The binder, a 126-residue nanobody, covered a surface formed by a helix, several strands and neighbouring loops on its target, a DUF192 domain-containing protein from an Actinomycetes bacterium. All structures and binding effects described here came from computational prediction, not from laboratory experiments.

Target sequence: MRRMALVGLVVLALAACANGGEPIHGAAGNRILVRIRTAGGTIELQDLQVARTSEAQAHGLMGRTSLPPDGGMAFVFDQETTAAFWMKDTLIPLSILFWQGDGRIIDILDMRPCREDPCPVYRASAPYVGAIEMSRGAFERLGVEVGDTLEYRLLSE

Starting nanobody sequence: EVQLQASGGGLVQAGGSLRLSCAASGRLSPFSVEAWFRQAPGKEREFVTAISLLNGSTSYTDSVKGRFTISRDNAKNTVYLEMNSLKPEDTAVYYCATFSVLGAPTEFRPSYFLYWGQGTQVTVSS

Predicted structure:
């Protein structure tokens, strides 16, 4: 019952080529491989969680007290969106990047932790197709900037 | 992309009732929040009530709790505001608005909202 929708590069399960075979179960917790071409070279992010369902996307990284250095969460949408990010119950400082359908990163924002209302809402400057949250400072450490090009691949398990 | 059409305003005596409608043209995302704001002459636009499409939760400003009810008809892509026990201080132009958000905010500022309907005047005479 988890997710279904796919955007960008799709790895369809093996049953796509076979009639009458057992359906390939959608993986709980799809994996994502992200590559970003920066001025300093190509960065690969392999430790991101991915949020595919509306419920997972609404929950995000709420309640987390730490992340691995290259960890975080990727948000991938089936269609272009203007959805803002609400930081209630996000306990650690984060940065978020947003990218458009051609892979271009259009914004990188720092977001404050928030335990009690009123909590801030953060929004991209234009409609986007995906976002990545990481610990604040991570994109700077990796040399990722607005204008860099992002590609990703969703990996079924 | 989303257009909102508010209607149903009018003149009503104190203690009366009125129902506002806001029809959306276009598809709302599951993360959409639909809200009513109001603006009295000389005042800033203020939040009245909102409903989340994701889980149906509602929020109300204190001054309208127990008197106003927001609801949604998904088939008609329309949100409603039932206003009962109206008071002269409810006199204002009422606006519907929507935006998308990941999460379930309980406070809503006008700056969050991307799409706004034209206002409809509600006048409550004493």
């Amino acid at each position: 019952m988890r997710r279904m929708a796919l955007v960008g590069l799709v790895v369809l399960a093996l049953a796509a080529c076979a009639n009458g075979g057992e359906p390939i179960h959608g993986a709980a917790g799809n994996r994502i491989l992200v590559r970003i071409r920066t001025a300093g070279g190509t960065i690969e992010l392999q430790d991101l969680q991915v949020a595919r369902t509306s419920e997972a996307q609404a929950h995000g990284l709420m309640g987390r007290t730490s992340l691995p250095p290259d960890g975080g969460m990727a948000f991938v949408f089936d269609q272009e969106t203007t959805a803002a990010f609400w930081m209630k119950d996000t306990l650690i400082p984060l940065s978020i990047l947003f990218w458009q359908g051609d892979g271009r990163i259009i914004d990188i924002l720092d977001m404050r932790p928030c335990r009690e209302d009123p909590c801030p809402v953060y929004r991209a400057s234009a409609p986007y197709v995906g976002a990545i949250e990481m610990s604040r400072g991570a994109f700077e450490r990796l040399g990722v900037e607005v204008g860099d090009t992002l590609e990703y691949r969703l990996l079924s398990e | 992309e989303v257009q909102l059409q508010a209607s149903g305003g009018g003149l009503v005596q104190a203690g009366g009732s009125l129902r506002l409608s806001c029809a959306a043209s276009g598809r709302l995302s599951p993360f959409s929040v639909e809200a009513w704001f109001r603006q009295a002459p000389g005042k800033e636009r203020e939040f009245v009530t909102a409903i989340s499409l994701l889980n149906g939760s509602t929020s109300y400003t204190d001054s309208v709790k127990g008197r106003f009810t927001i609801s949604r008809d998904n088939a008609k892509n329309t949100v409603y505001l039932e206003m009962n026990s109206l008071k002269p201080e409810d006199t204002a132009v009422y606006y519907c608005a929507t935006f998308s958000v990941l999460g379930a905010p309980t406070e809503f500022r006008p700056s969050y909202f991307l799409y706004w309907g034209q206002g409809t005047q509600v006048t409550v005479s004493s």

Numbering ran sequentially along each chain, without an antibody scheme. Each round mutated the working design, the best nanobody so far. Mutated residues always belonged to the binder, and the partners they contacted to the target.

Round 1 tested Phe31→Leu + Leu102→Val. In CDR1, Phe31 had rested on the target helix at Ser54 and Gln57. In CDR3, Leu102 had contacted Gln57, Phe75, Phe77, Ala83 and Phe85, with backbone hydrogen bonds to Ala84 and Trp86. Once these mutations were introduced, the predicted interaction strengthened, and both were kept. Leu31 additionally reached Ala58, while Val102 retained Phe75, Phe85 and both backbone bonds. The smaller side chains may have allowed closer seating, since the binder's Leu54 now met Glu55 and its Gly103 formed a backbone bond with Ala58.

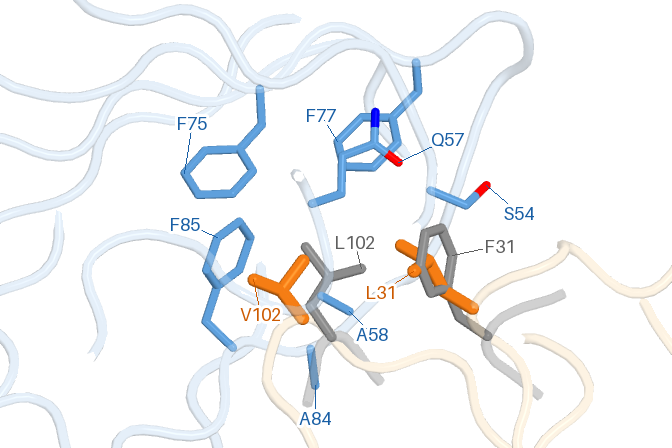
Phe31→Leu + Leu102→Val near target Ser54, Gln57, Ala58, Phe75 and Phe85, with old side chains in gray, new ones in orange and target residues in blue. Dashes in these pictures mark polar contacts in a single prediction; the discussion ignores those that don't recur across predictions.

Round 2 made Phe113→Gly + Leu114→Val in CDR3, where Phe113 had grazed Arg123 and Leu114 had leaned on Thr82. The predicted interface was much poorer than that of the working design, and the pair was discarded. Gly113 made no steady contact, and Val114 only brushed Thr82 and Arg123. Besides the lost packing, replacing an aromatic ring with flexible glycine may have loosened the loop's base.

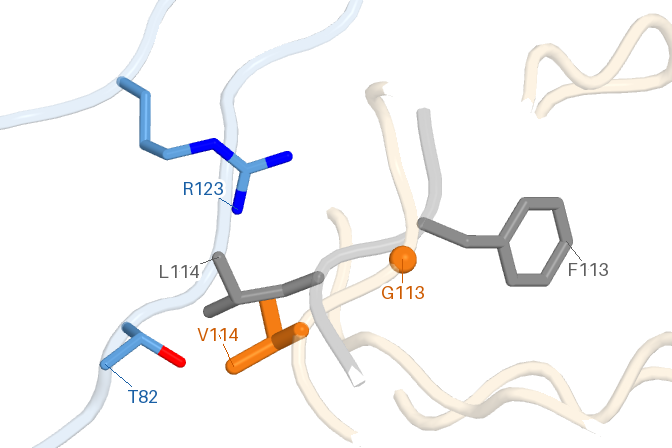
Phe113→Gly + Leu114→Val beside target Thr82 and Arg123.

Round 3 introduced Ala104→Ile + Ser111→Glu in CDR3. Ala104 had made marginal contact with Ala58 and Trp86, and Ser111 with Arg123. Calculations indicated that the pair favored complex formation, and it entered the working design. Ile104 reached Met62, a plausible hydrophobic gain. Glu111 remained barely in touch with Arg123, although their opposite charges might have helped. Neither mutation was tested alone.

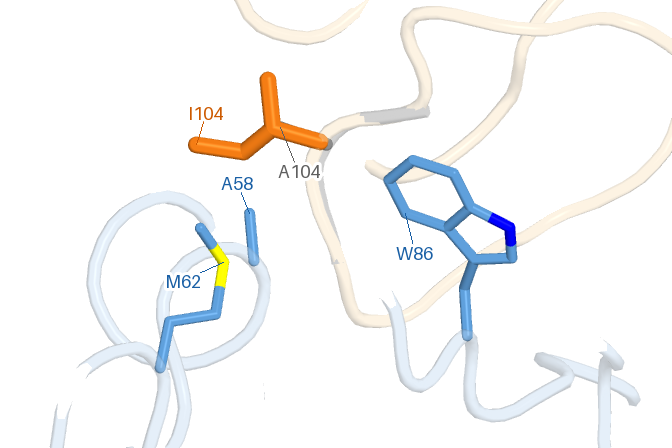
Ala104→Ile near target Ala58, Met62 and Trp86.

Round 4 tested Val102→Trp + Gly103→Ile, replacing the valine that lay against Phe75 and Phe85 and the glycine bonded to Ala58. The modelled interaction weakened sharply, so neither was kept. Trp102 spread across Gln57, Phe77, Ala83 and Phe85 and hydrogen-bonded to Tyr128, while Ile103 met Ala58, Met62 and Trp86. However, the binder shifted, the backbone bonds to Trp86 and Ala58 disappeared, and its Leu31 left the helix. The added bulk probably prevented close seating.

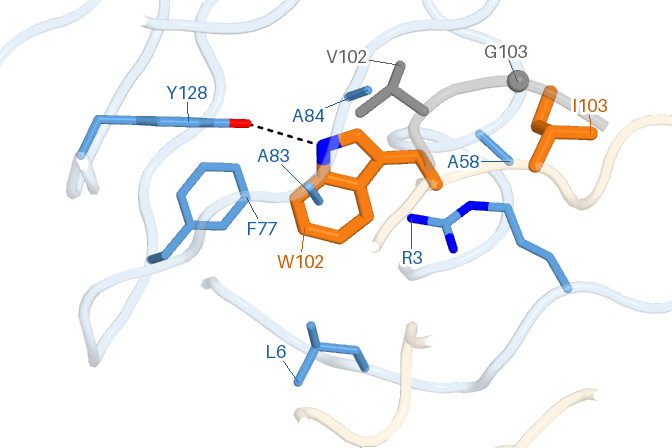
Val102→Trp + Gly103→Ile among target Ala58, Phe77, Ala83, Ala84 and Tyr128.

Round 5 combined Leu54→Gln + Gly103→Lys. The CDR2 leucine had covered the target's Ser54 and Glu55, and Gly103 had bonded to Ala58. The predicted interface fell far below that of the working design, which stayed unchanged. Lys103 gained packing, a hydrogen bond to the Lys88 backbone and a salt bridge with Asp89, but Gln54 hardly reached the helix and the binder's Leu31 lost it. The new polar contacts apparently could not compensate.

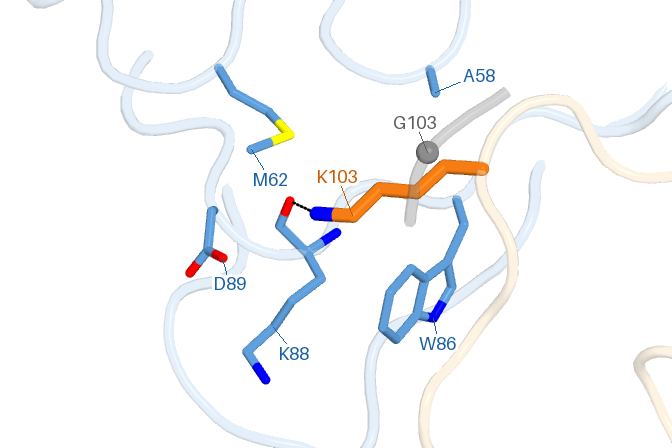
Gly103→Lys near target Ala58, Met62, Trp86, Lys88 and Asp89.

Round 6 made Gly103→Ala + Arg109→Tyr, at CDR3 residues that had contacted Ala58 and Pro118, respectively. Calculations indicated that the pair was about neutral toward complex formation, and it was not adopted. Ala103 traded the Ala58 bond for packing on Trp86, and Tyr109 still lay on Pro118. The binder's Glu107 gained contacts while its Leu31 and Val102 lost some, suggesting that gains and losses cancelled.

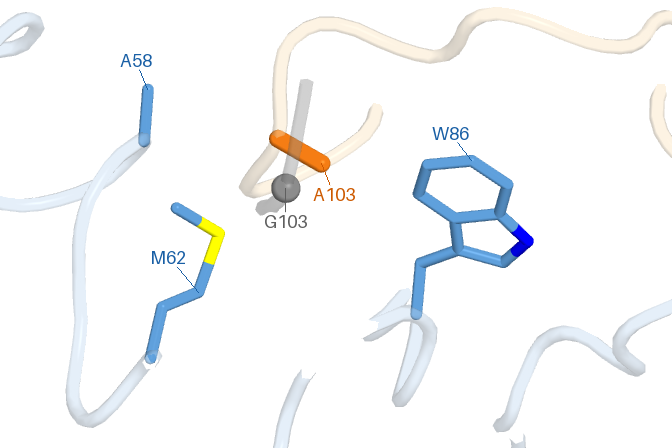
Gly103→Ala beside target Ala58, Met62 and Trp86.

Round 7 tested Thr106→Ser + Tyr112→Asn in CDR3. Thr106 had skimmed Trp86 and Lys88. Tyr112 had packed against Trp86 and Val121 and hydrogen-bonded to Trp86, Cys119 and Arg123. The predicted interaction persisted essentially unaltered, and the working design stood. Asn112 kept only the Val121 contact and its backbone bond to Arg123, but Ser106 bonded to Lys88 and Asp117, which may have offset the missing ring.

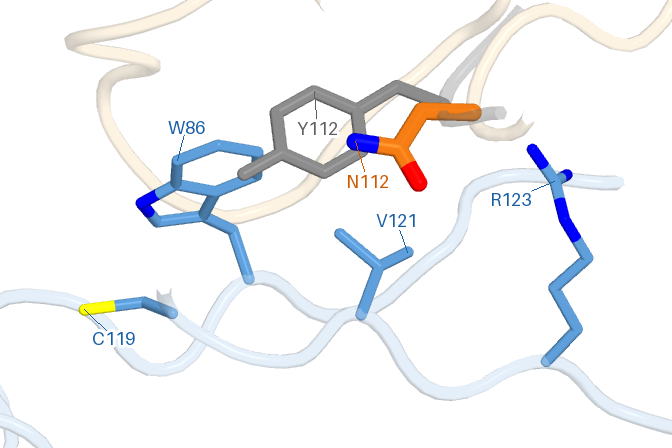
Tyr112→Asn near target Trp86, Cys119, Val121 and Arg123.

Round 8 introduced Leu31→Tyr + Leu114→Glu, replacing the leucines on the helix and on Thr82. The predicted interface was worse than that of the working design, and both were dropped. Tyr31 hydrogen-bonded to Gln57 and reached Phe77 and Ala83, and Glu114 formed a salt bridge with Arg123. The backbone bonds from binder positions 102 and 103 to Trp86 and Ala58 were lost, perhaps because the ring displaced the neighbouring loop.

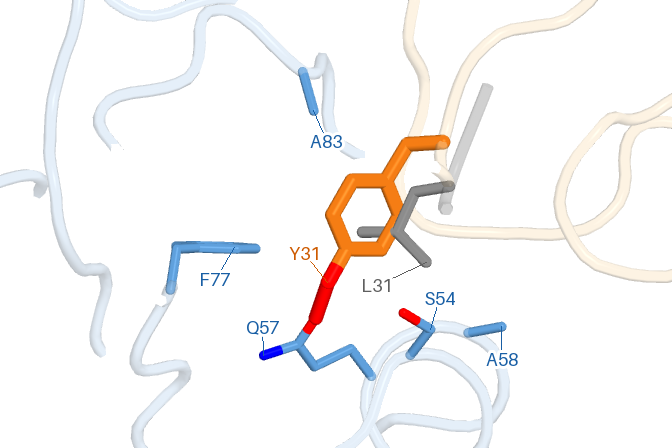
Leu31→Tyr among target Ser54, Gln57, Ala58, Phe77 and Ala83.

Round 9 made the single CDR3 mutation Pro105→Leu, where proline had rested against Trp86. Calculations indicated that it favored complex formation, and it was carried forward. Leu105 stayed on Trp86. Elsewhere, the binder's Phe99 gained Ala84 and its Glu107 bonded to the Cys119 backbone, although Ile104 left Met62. Leucine may have suited the indole surface better, or removing proline's constraint may have let the loop settle.

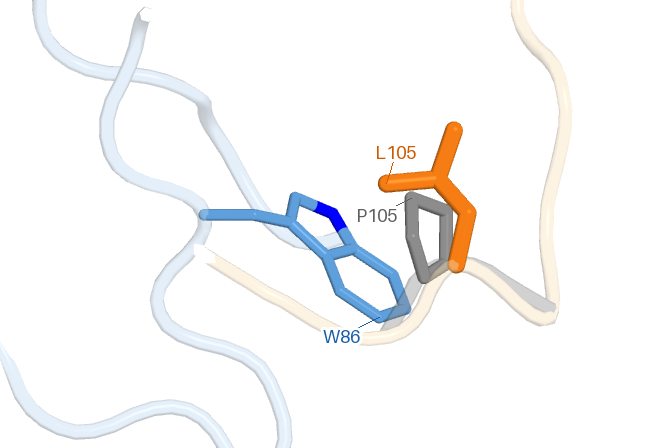
Pro105→Leu against target Trp86.

Round 10 tested Arg27→Lys + Tyr112→Leu. Arg27, in CDR1, had packed against and hydrogen-bonded to Gln79, while Tyr112 had spanned Trp86, Cys119, Val121 and Arg123. The modelled interaction weakened, and the pair was set aside. Lys27 scarcely touched Gln79, and Leu112 retained just the contacts that asparagine had. Since tyrosine had been replaced without net cost in round 7, the lost Gln79 bond was a plausible cause, though not an isolated one.

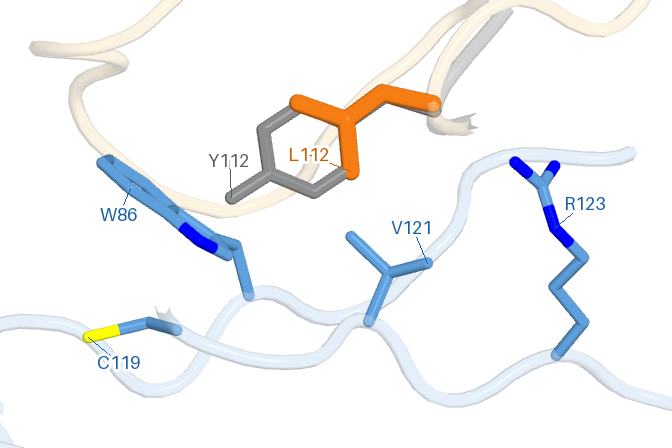
Tyr112→Leu near target Trp86, Cys119, Val121 and Arg123.

Round 11 combined Leu31→His + Leu54→Gly, at the two leucines that together covered the target's Ser54, Glu55, Gln57 and Ala58. The predicted interface was far worse than that of the working design, and neither was retained. His31 bonded to Gln57 and touched Ser54 and Phe77, but Gly54 had no steady partner and the binder's Gly103 lost its Ala58 bond. Reduced nonpolar coverage of the helix was a likely reason.

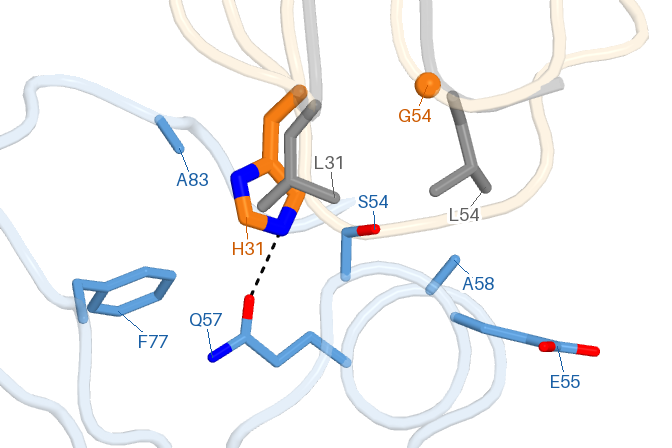
Leu31→His + Leu54→Gly around target Ser54, Glu55, Gln57, Ala58 and Phe77.

Round 12 replaced the same helix-facing leucines through Leu31→Tyr + Leu54→Ser. Calculations indicated that this strongly disfavored complex formation, and it was rejected. Tyr31 again bonded to Gln57 and reached Phe77, the new serine barely met the helix, and the bonds to Ala58 and Gln79 vanished. The drop exceeded that of round 8, which also carried Tyr31, hinting that the binder's Leu54 mattered.

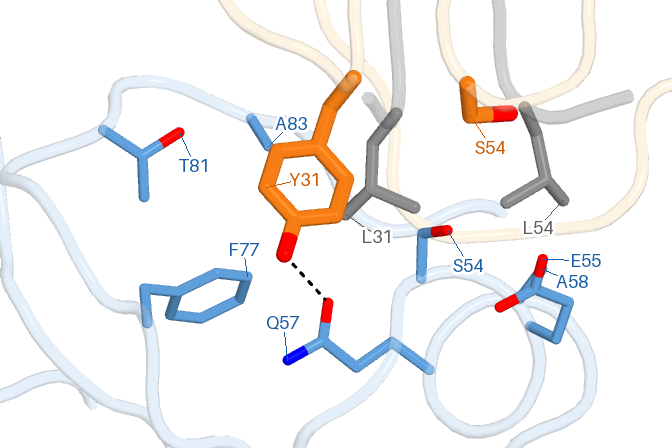
Leu31→Tyr + Leu54→Ser around target Ser54, Glu55, Gln57, Ala58 and Phe77.

Round 13 tested Val101→Tyr + Arg109→Met in CDR3. Val101 had lightly touched Ala83, Ala84 and Trp86, and Arg109 had lain on Pro118. The predicted interaction weakened greatly, leaving the working design in place. Tyr101 gained no firm contact, Met109 kept Pro118, and neighbouring binder residues lost packing on Ala84 and Thr82 and a bond to Trp86. The ring may have distorted the loop, but the contacts did not clearly explain so large a loss.

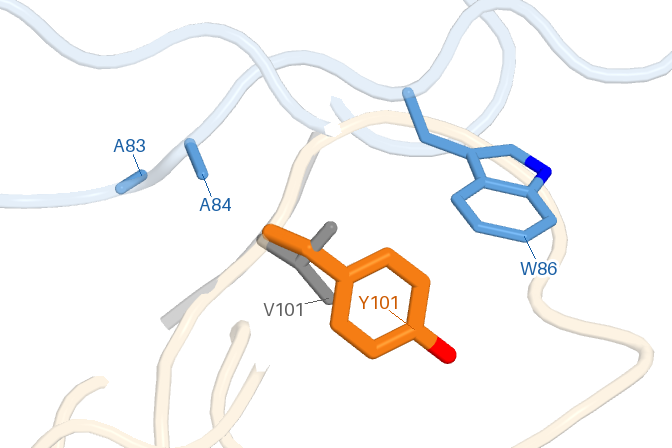
Val101→Tyr beside target Ala83, Ala84 and Trp86.

Round 14 introduced Leu54→Pro + Gly103→Pro, at residues that had held the helix through Ser54 and Glu55 and through Ala58, respectively. The predicted interface was much worse than that of the working design, and both were discarded. Pro54 touched Ser54 and Ala58, while Pro103 met His59, Met62 and Trp86, bonding to the last. Proline lacks a backbone NH, which could explain the lost Ala58 bond. The binder's Glu107 and Arg109 also left Pro118, suggesting a repositioned loop.

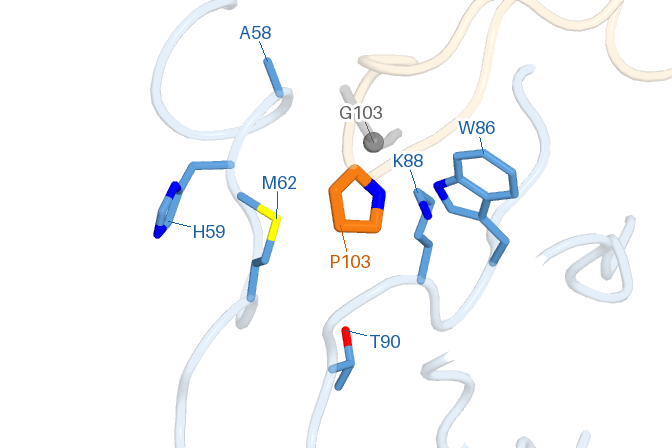
Gly103→Pro among target Ala58, His59, Met62 and Trp86.

Round 15 made Leu31→Phe + Val102→Ala, where leucine had lain along the helix and valine against Phe75 and Phe85. Calculations indicated that the pair strongly disfavored complex formation, and it was not kept. Phe31 exchanged Ala58 for Phe77, while Ala102 lost Phe75 and the backbone bond to Trp86. Alanine was probably too small for this aromatic site, although the restored phenylalanine may have contributed.

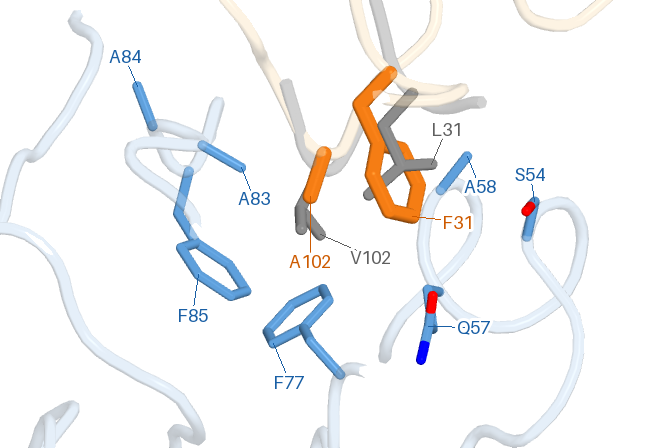
Leu31→Phe + Val102→Ala near target Gln57, Ala58, Phe77, Ala84 and Phe85.

Round 16 tested Pro30→Gln + Val102→Met. Pro30, in CDR1, had grazed the target's Ser54, and Val102 had joined aromatic packing with backbone bonds to Ala84 and Trp86. The predicted interaction weakened drastically, and the pair was dropped. No reliable binding arrangement emerged, so contacts could not explain the result. A looser CDR1 or a poorly fitting methionine were both possible.

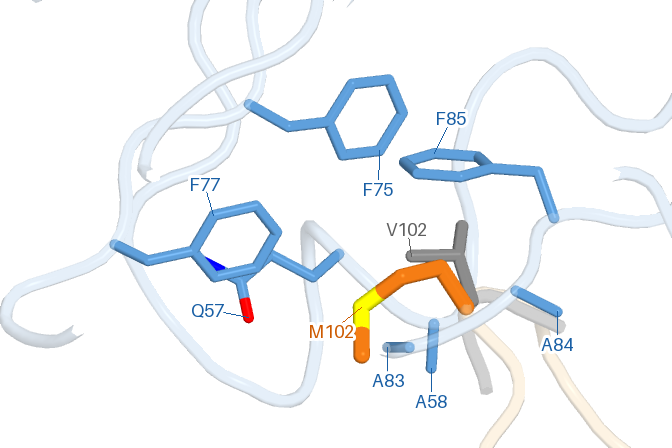
Val102→Met near target Phe75, Phe77, Ala84 and Phe85.

The best design overall came from round 9 and carried Phe31→Leu + Leu102→Val + Ala104→Ile + Pro105→Leu + Ser111→Glu. Its interface was modelled with confidence and was predicted to be far better than the starting one.

Final nanobody sequence: EVQLQASGGGLVQAGGSLRLSCAASGRLSPLSVEAWFRQAPGKEREFVTAISLLNGSTSYTDSVKGRFTISRDNAKNTVYLEMNSLKPEDTAVYYCATFSVVGILTEFRPEYFLYWGQGTQVTVSS

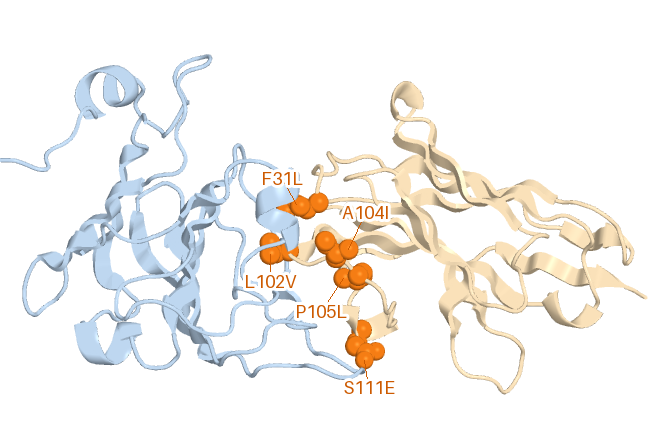
The whole final complex, with the target in pale blue, the binder in pale orange and side chains that differ from the start as orange spheres.

The predictions favored a CDR3 lying close against the target, with backbone bonds from Ser100 and Val102 to the strand at Ala84 and Trp86, and from Gly103 to Ala58. They favored compact, branched valine at binder position 102 against Phe75 and Phe85, glycine or possibly alanine at 103, and leucine at 105 on Trp86. Leucines at 31 and 54 suited the helix, while Arg27 on Gln79 and Leu114 on Thr82 held the edges. Positions 109 and 112 appeared more tolerant. Although mutations were mostly tested in pairs, the predictions argued against bulky residues at 101 to 103, alanine at 102, glycine at 113, rings at 31 and loss of leucine at 54. New salt bridges or side-chain hydrogen bonds did not rescue designs that gave up backbone bonds or helix packing.